# A nanobody against an archaeal radical SAM domain protein

The target is a radical SAM domain protein from Archaea.

Target sequence: MNWAFKVIRVRCETALSRSGLPGLDYALNPYTGCAHACIYCYARMYTRNREVSENWGSIVLVKENIVDVLKREVSTHPRGTVGVGTVTDAYQPVEAVYRLTRRSLELLLKHGFHASIQTKNPLILRDIDILTRYRGLVDVGFTVTTLDSEVSRFIEPRAPPPGARVRALEKLSEEGIPVWVFYGPIIPGLNSDEATIEGIIELSRRLNATLYYDPLHVKKFMETPGHALYTYAGRIREEWRSVERKIREECRKLGVVCKPGFANG

Starting nanobody, numbered sequentially along the chain: QVQLVESGGGLVQPRGSLRLSCAASGFTSDIIVMSWYRQAPGKEREMVSTIVVGYDFSNYSDSVKGRFTISRDNAKNTVYLHMNSLKPEDTAVYYCNALGGDENPWGQGTQVTVSS

The predicted pose of the binder on its target:
């Protein structure tokens, strides 16, 4: 089945915004909306375009001039760390055509900025040539919410399957690119079983990668009775401590560095 | 091994039609993007059309929009370029490209010649 979504080209006034996230000085988001359509995606809370936020996964705005704006900003902005795709997935399907993420990365890295990239999409492997050229200025994290394709199809219906994400991580690691794993959001009852926890931590061990983990942080749009996560929202408070204890125990057992993720989700 | 094989090129009169095919084999990961590029003598290779596998999303260069259509047969792992209303300016070697995992090969190319 081919997933449909609408593309609207727009212009932007800024490319680099100041970031409030730990470890990031800036954020770069070439797209608004995300065709991966993850039901848990918090980015819709930060999306001012109501048609996009209310139809998450069905509309993607493409900031067609973002690279031109970035050219000016790399000359005037102090060097720092840029979060690439902080409220969108910068390697979502539109990137295969518009290449705004690739062009932005080339420009940032040439000018000495550090790029921190989080994605669910193996499309990033297209850009392995520039990532390896600037190996000291990049790090790449993959969101791996589960290793179970059925669970992934439920919470991430249009995102690449877990196996493809794992293979992409392995390839990046083989090329010497610093990688990390984001296990989150963790939704008790869906992706918190022992096999999932153990499998994702073993993946992190095999890759010598830091594991970041975070529970689902319930947002207003999830508290609507028709939302697929409505019945799960209440379980987090009751079950999270037990899930986190298992994660910590398994991380210690396997010698994996595991850190809680961002508190504001 | 990983292989892309183009076919369907040839000599055609202006305003004629052709269908190019590109068959992919030997990929160890699922193919996620397939594209047609072309290169005329003395020019750089340029994108003609791209299709993203699994999405109803494709794109065309301005020079071919409305005349060319990209489509894919998932069962055969084959992409097509349906070219209509051909012009002498469309004369080029047409190349297939596909991305699957870290495998991003090119085909050998197929010549399209549009003459009067």
């Amino acid at each position: 089945m081919n997933w449909a979504f609408k593309v609207i080209r727009v212009r932007c006034e800024t490319a680099l915004s100041r970031s409030g996230l730990p470890g990031l000085d800036y954020a770069l988001n070439p797209y608004t909306g995300c065709a991966h359509a993850c039901i848990y995606c918090y980015a819709r809370m930060y999306t001012r375009n109501r048609e996009v936020s209310e139809n998450w996964g069905s509309i993607v705005l493409v900031k067609e001039n973002i690279v031109d704006v970035l050219k000016r900003e790399v000359s005037t902005h102090p060097r720092g760390t840029v979060g690439v795709g902080t409220v969108t997935d910068a390697y979502q399907p539109v990137e295969a055509v518009y290449r705004l993420t690739r062009r932005s990365l080339e420009l940032l890295l040439k000018h000495g900025f550090h790029a921190s990239i989080q994605t669910k999409n193996p499309l990033i492997l297209r850009d392995i040539d520039i990532l390896t050229r600037y190996r000291g200025l990049v790090d790449v994290g993959f969101t791996v919410t589960t290793l179970d394709s059925e669970v992934s199809r439920f919470i991430e219906p249009r995102a690449p399957p877990p196996g493809a994400r794992v293979r992409a991580l392995e390839k990046l690691s083989e090329e010497g690119i610093p990688v990390w794993v984001f296990y989150g959001p963790i939704i008790p009852g869906l992706n918190s079983d022992e096999a999932t926890i153990e499998g994702i931590i073993e993946l992190s061990r095999r890759l010598n990668a830091t594991l970041y983990y975070d529970p689902l942080h319930v947002k207003k749009f999830m508290e609507t009775p028709g939302h697929a996560l409505y019945t799960y929202a209440g379980r987090i408070r009751e079950e999270w401590r037990s899930v986190e204890r298992k994660i910590r125990e398994e991380c210690r057992k396997l010698g994996v560095v595991c850190k809680p993720g961002f508190a504001n989700g | 091994q990983v292989q892309l094989v183009e076919s369907g090129g040839g000599l055609v009169q202006p305003r004629g039609s052709l269908r190019l095919s590109c068959a992919a084999s030997g990929f160890t990961s699922d193919i996620i993007v397939m594209s047609w590029y072309r290169q005329a003598p003395g020019k750089e290779r340029e994108m003609v059309s791209t299709i993203v596998v699994g999405y109803d999303f494709s794109n065309y260069s301005d020079s071919v929009k409305g005349r060319f259509t990209i489509s894919r047969d998932n069962a055969k792992n084959t992409v097509y370029l349906h070219m209509n209303s051909l012009k002498p300016e469309d004369t080029a070697v047409y190349y297939c490209n596909a991305l699957g995992g870290d495998e991003n090969p090119w085909g050998q190319g197929t010549q399209v010649t549009v003459s009067s």

All structures and binding effects described here are computed, not measured.

## The CDR loops and the target's nonpolar surface

The first step swaps Phe57→Ile in the binder's CDR2, and predicted affinity falls sharply. The phenylalanine ring lies across a hydrophobic patch formed by target Phe5, Val7, Val94 and Val97. With isoleucine, the complex cannot be placed reliably, so there are no new contacts to read. Hydrophobicity alone seems insufficient here, and the starting design stays.

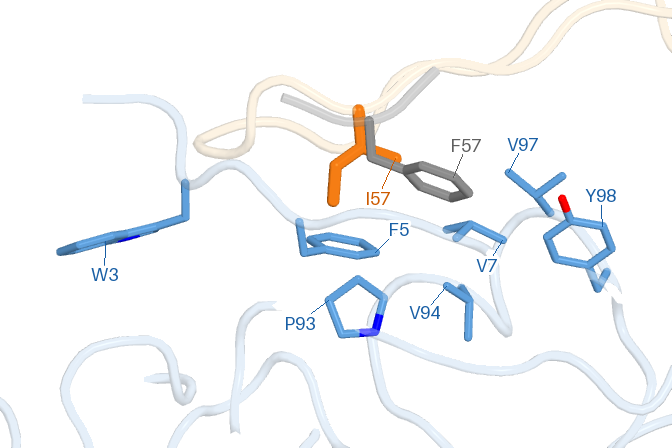
Phe57→Ile, overlaid on the earlier pose near target Phe5, Val7, Val94 and Val97, with the old side chain gray, the new one orange and target residues blue. These views use one predicted model apiece and draw its polar contacts as dashes; the text counts only contacts that most of the models share.

Next comes Val33→Gly in CDR1, which underperforms the starting design in silico by a wide margin. Valine rests against target Ala96, whereas glycine makes no lasting contact. The cost may come from that gap, or from a looser backbone and poorer packing within the nanobody. Val33 is kept.

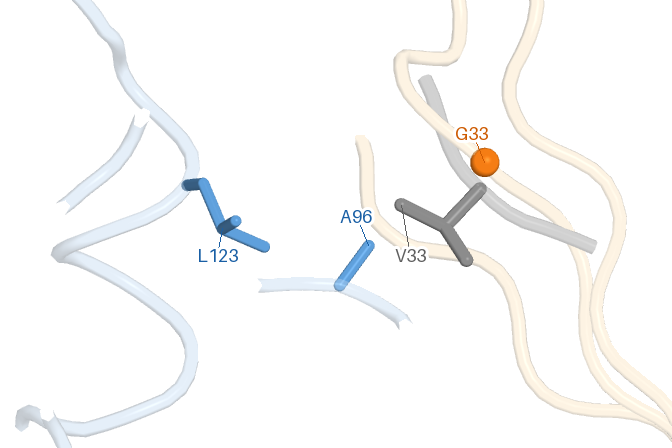
Val33→Gly beside target Ala96 and Leu123.

Pairing Phe57→Leu with Gly101→Ile in CDR3 gives a design that comes out ahead in the prediction. Leucine holds on to target Val94 and Val97 and adds Pro93, though it leaves Phe5 and Val7 in this model. Where Gly101 only grazes target Leu125, isoleucine sits against Pro122, Leu125, Ala164 and Arg167. Elsewhere, binder Ile32 gains target Pro122, while binder Val33, Val52 and Asp102 lose their packing on Ala96, Pro93 and Lys171, respectively.

Filling the space at position 101 is a plausible source of the gain, but neither swap is tested alone. Both are carried forward in the best design so far.

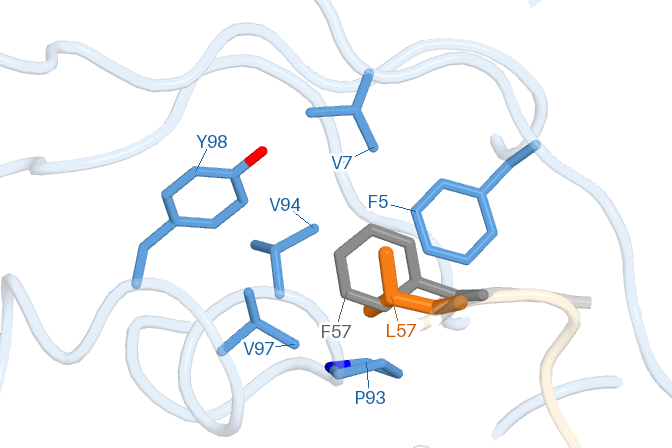
Phe57→Leu among target Phe5, Val7, Pro93, Val94 and Val97.

## CDR2, from target Trp3 to Val97

Swapping binder Tyr55→Phe leaves predicted affinity about where it was. Tyrosine nestles against target Trp3, Phe5 and Pro93 and hydrogen-bonds to the backbone of Arg158. Phenylalanine lacks the hydroxyl for that bond but touches all four residues, which suggests that the ring does most of the work. The best design so far retains tyrosine.

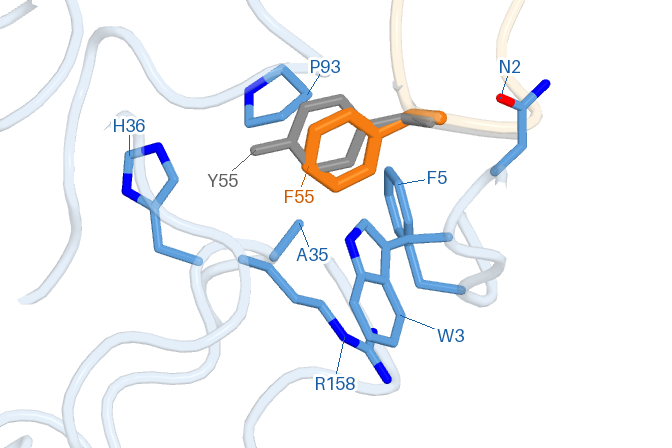
Tyr55→Phe with target Trp3, Phe5, Pro93 and Arg158.

The combination of Ser29→Glu in CDR1 and Tyr55→Trp also finishes level by the score. Serine only brushes target Arg167, and glutamate finds no stable partner. Tryptophan covers target Trp3, Phe5, Pro93 and Arg158 and extends to Ala35, without the tyrosine's hydrogen bond.

Around them, binder Asp30 gains a salt bridge to target Arg167, and binder Asp56 trades its packing on Ala4 for a hydrogen bond to Asn2. Binder Leu57 loses target Val94, and binder Lys65 is no longer near the like charge of target Arg9. These shifts may offset one another, and neither swap is adopted.

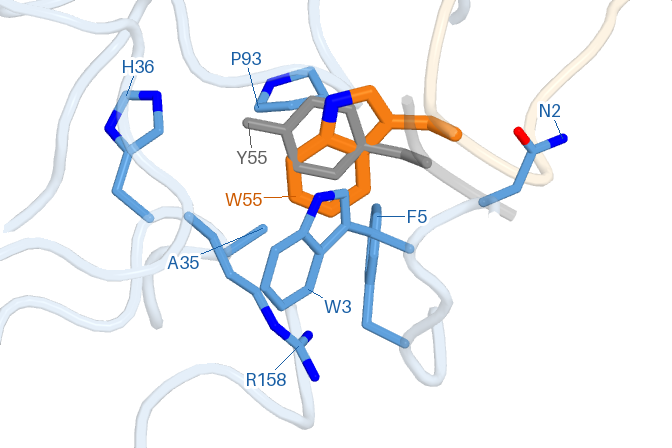
Tyr55→Trp with target Trp3, Phe5, Ala35, Pro93 and Arg158.

With Thr50→Ser and Asn59→Pro, at either end of CDR2, the design is far inferior by the score. Threonine's faint contacts with target Ala96 and Val97 disappear, proline touches Val97 just as asparagine does, and binder Lys65 again parts from target Arg9. These changes hardly explain so large a drop. Proline, which has no backbone NH, may disturb the strand supporting the loop, but the two swaps cannot be separated. Both are discarded.

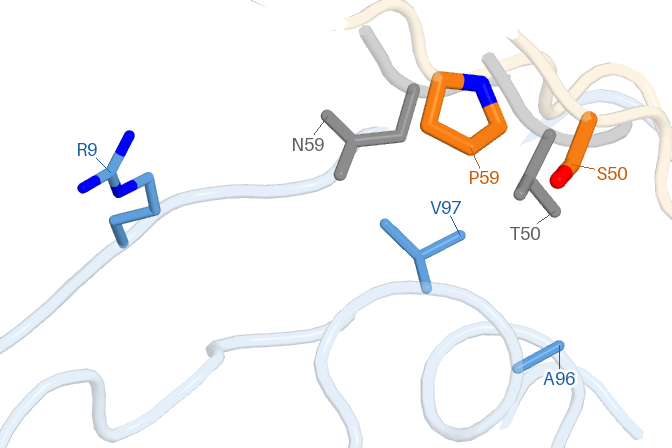
Asn59→Pro and Thr50→Ser near target Arg9, Ala96 and Val97.

## CDR3 at the helix bearing Leu125 and Arg126

The next step is Leu99→Phe in CDR3, and predicted affinity rises. In the best design so far, leucine reaches only target Arg126, while the ring spans both Leu125 and Arg126. Its broader, flatter face probably covers more of the leucine and of the arginine's long side chain. Because the swap is made alone, the gain belongs to it, and Phe99 joins Leu57 and Ile101.

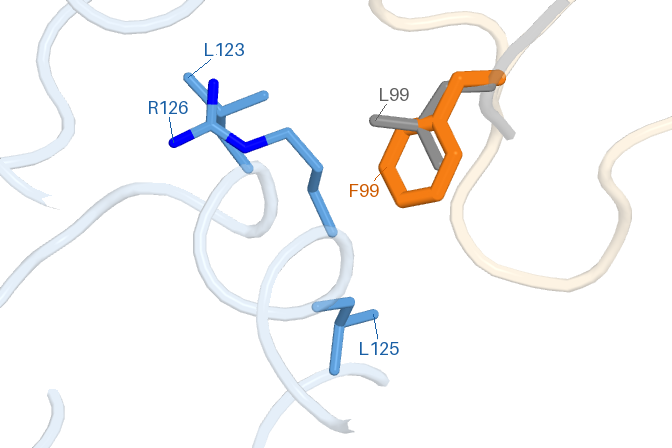
Leu99→Phe against target Leu123, Leu125 and Arg126.

## Side chains across CDR2 and CDR3

On this background, Tyr55→Phe together with Glu103→Gly performs about equally in silico. The ring again keeps target Trp3, Phe5 and Pro93 and exchanges the Arg158 hydrogen bond for packing. Binder position 103 has no persistent target contact with either residue. Binder Phe99 picks up target Leu123, to no evident net benefit, and neither swap is kept.

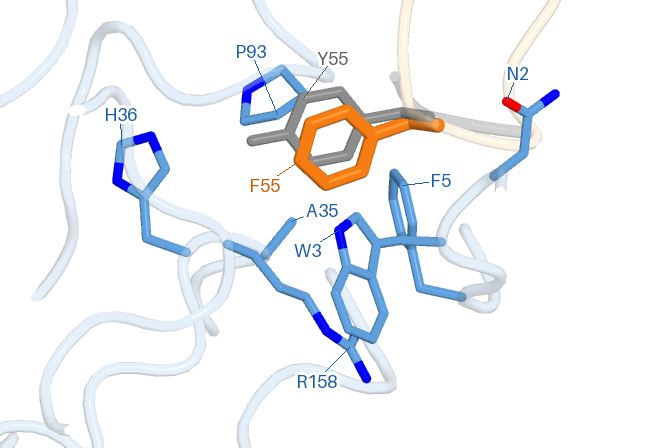
Tyr55→Phe, from the paired swap, beside target Trp3, Phe5, Pro93 and Arg158.

Tyr55→Phe by itself likewise ties with the best design so far in the prediction. The ring makes the same contacts and lies against target Arg158 in place of bonding to its backbone. This makes it unlikely that Gly103 masks an effect in the previous step: both the hydroxyl and the Glu103 side chain look dispensable. Tyr55 remains.

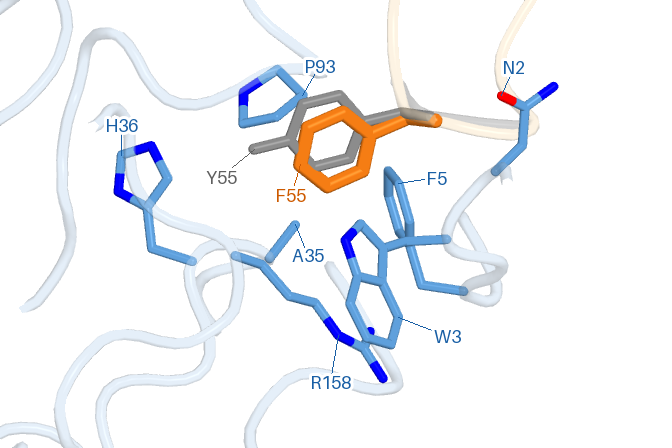
Tyr55→Phe alone, surrounded by target Trp3, Phe5, Pro93 and Arg158.

Leu57→Lys with Asp102→Glu comes out far behind in the prediction. In the best design so far, Leu57 contacts target Phe5, Pro93, Val94 and Val97, while Asp102 forms salt bridges with target Arg167 and Lys171 and leans on the latter. The variant has no trustworthy binding geometry. Burying a lysine charge in a nonpolar patch is the likelier problem, although the longer glutamate could also misplace the salt bridges. Both swaps are dropped.

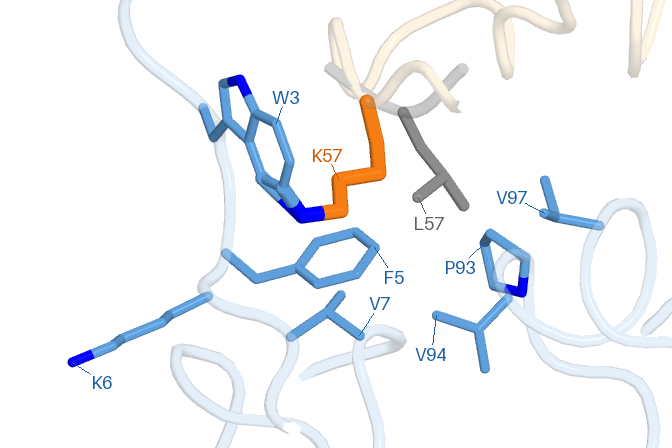
Leu57→Lys at target Phe5, Pro93, Val94 and Val97.

After Ile101→Phe in the binder, predicted affinity falls steeply. Isoleucine fits among target Pro122, Leu125, Ala164 and Arg167. Phenylalanine keeps Pro122 and Ala164 but meets Pro160 and Pro161 instead of Leu125 and Arg167. The rigid ring is probably too bulky for the same niche, and its new contacts do not seem to compensate. Isoleucine stays.

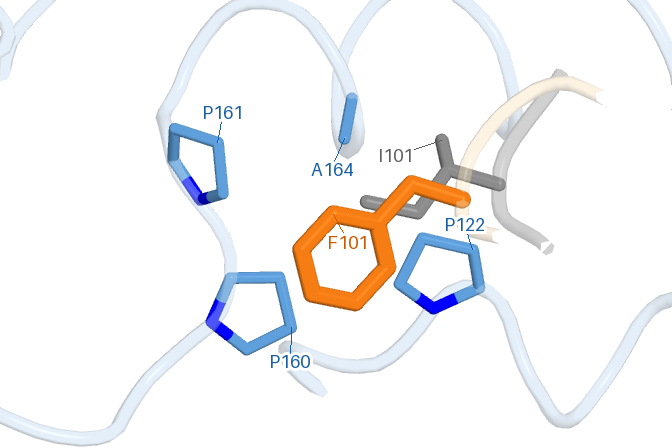
Ile101→Phe, with the earlier binder overlaid on the new pose, near target Pro122, Pro160, Pro161 and Ala164.

Back in CDR2, Tyr55→Met heavily underperforms in silico and is not kept. Methionine still reaches target Trp3, Phe5 and Pro93 but has no contact with Arg158. Losing the hydrogen bond is an unlikely explanation by itself, since phenylalanine loses it harmlessly. More probably, a flexible chain cannot replace a flat ring that fits against the target's aromatics and also reaches Arg158.

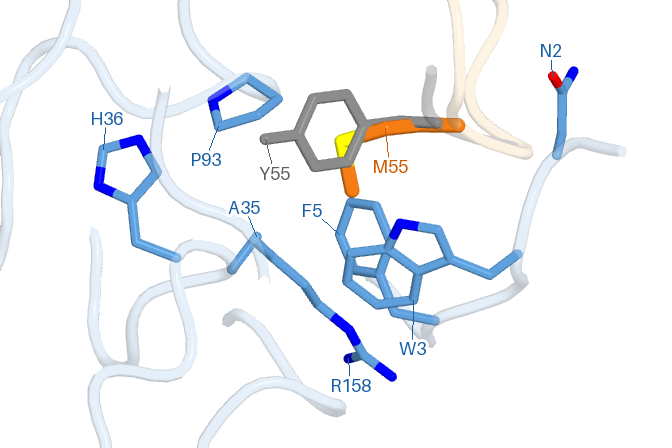
Tyr55→Met with target Trp3, Phe5, Pro93 and Arg158.

## The polar residues of CDR2

Binder Asp56→Glu makes no appreciable difference to predicted affinity. Both residues touch target Ala4 and form a main-chain hydrogen bond with the backbone of Trp3, and glutamate additionally reaches Asn2. A bond between backbones can survive a side-chain change, which may explain the tolerance. Asp56 is retained.

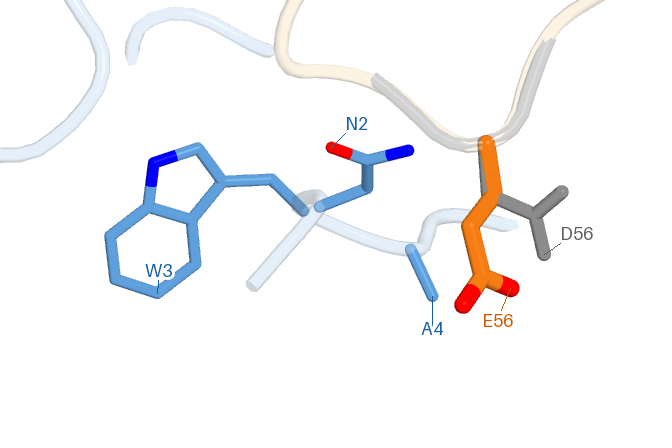
Asp56→Glu alongside target Asn2, Trp3 and Ala4.

Binder Asn59→Ser is on a par with the best design so far by the score, so asparagine stays. Either side chain rests on target Val97, and the amide appears unnecessary. Proline also keeps that contact in the earlier paired swap, so that loss more likely reflects backbone strain or the accompanying Thr50→Ser.

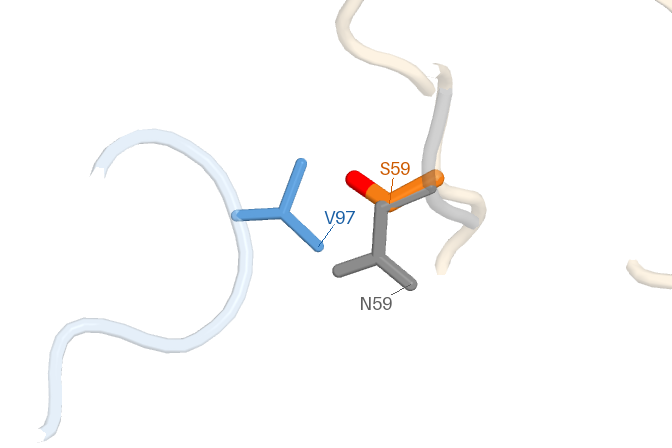
Asn59→Ser next to target Val97.

## The whole interface

The best design overall carries Phe57→Leu, Leu99→Phe and Gly101→Ile. It is far superior to the starting nanobody by the score, and its interface is predicted with confidence.

Final sequence: QVQLVESGGGLVQPRGSLRLSCAASGFTSDIIVMSWYRQAPGKEREMVSTIVVGYDLSNYSDSVKGRFTISRDNAKNTVYLHMNSLKPEDTAVYYCNAFGIDENPWGQGTQVTVSS

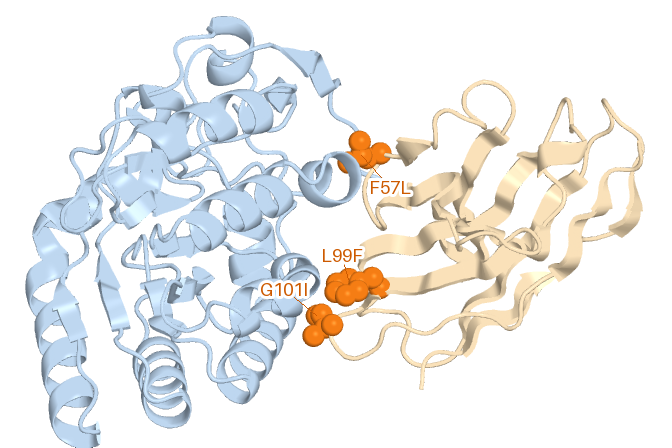
The final complex, with the target pale blue, the binder pale orange and the side chains that differ from the start as orange spheres.

The predictions favor two hydrophobic anchors. In CDR2, they call for an aromatic ring at position 55 against target Trp3, Phe5, Pro93 and Arg158, and a nonpolar residue of suitable shape, such as leucine, at 57 over Val94 and Val97. Beside these, binder Gly54 and Asp56 hydrogen-bond through their backbones to target Trp3. In CDR3, the predictions favor phenylalanine at 99 across target Leu125 and Arg126, and an aliphatic isoleucine at 101 between Pro122, Leu125, Ala164 and Arg167. In the final model, binder Ile32 adds packing on target Pro122 and Leu123, while the acidic Asp30 and Asp102 meet target Arg167, with Asp102 also reaching Lys171.

Glutamate at binder position 56, serine at 59 and glycine at 103 appear tolerated but bring no predicted gain. The single swaps to avoid are glycine at 33, methionine at 55, the β-branched isoleucine at 57 and phenylalanine at 101. Lysine at 57 and proline at 59 also look unfavorable, though each is seen only alongside a second swap.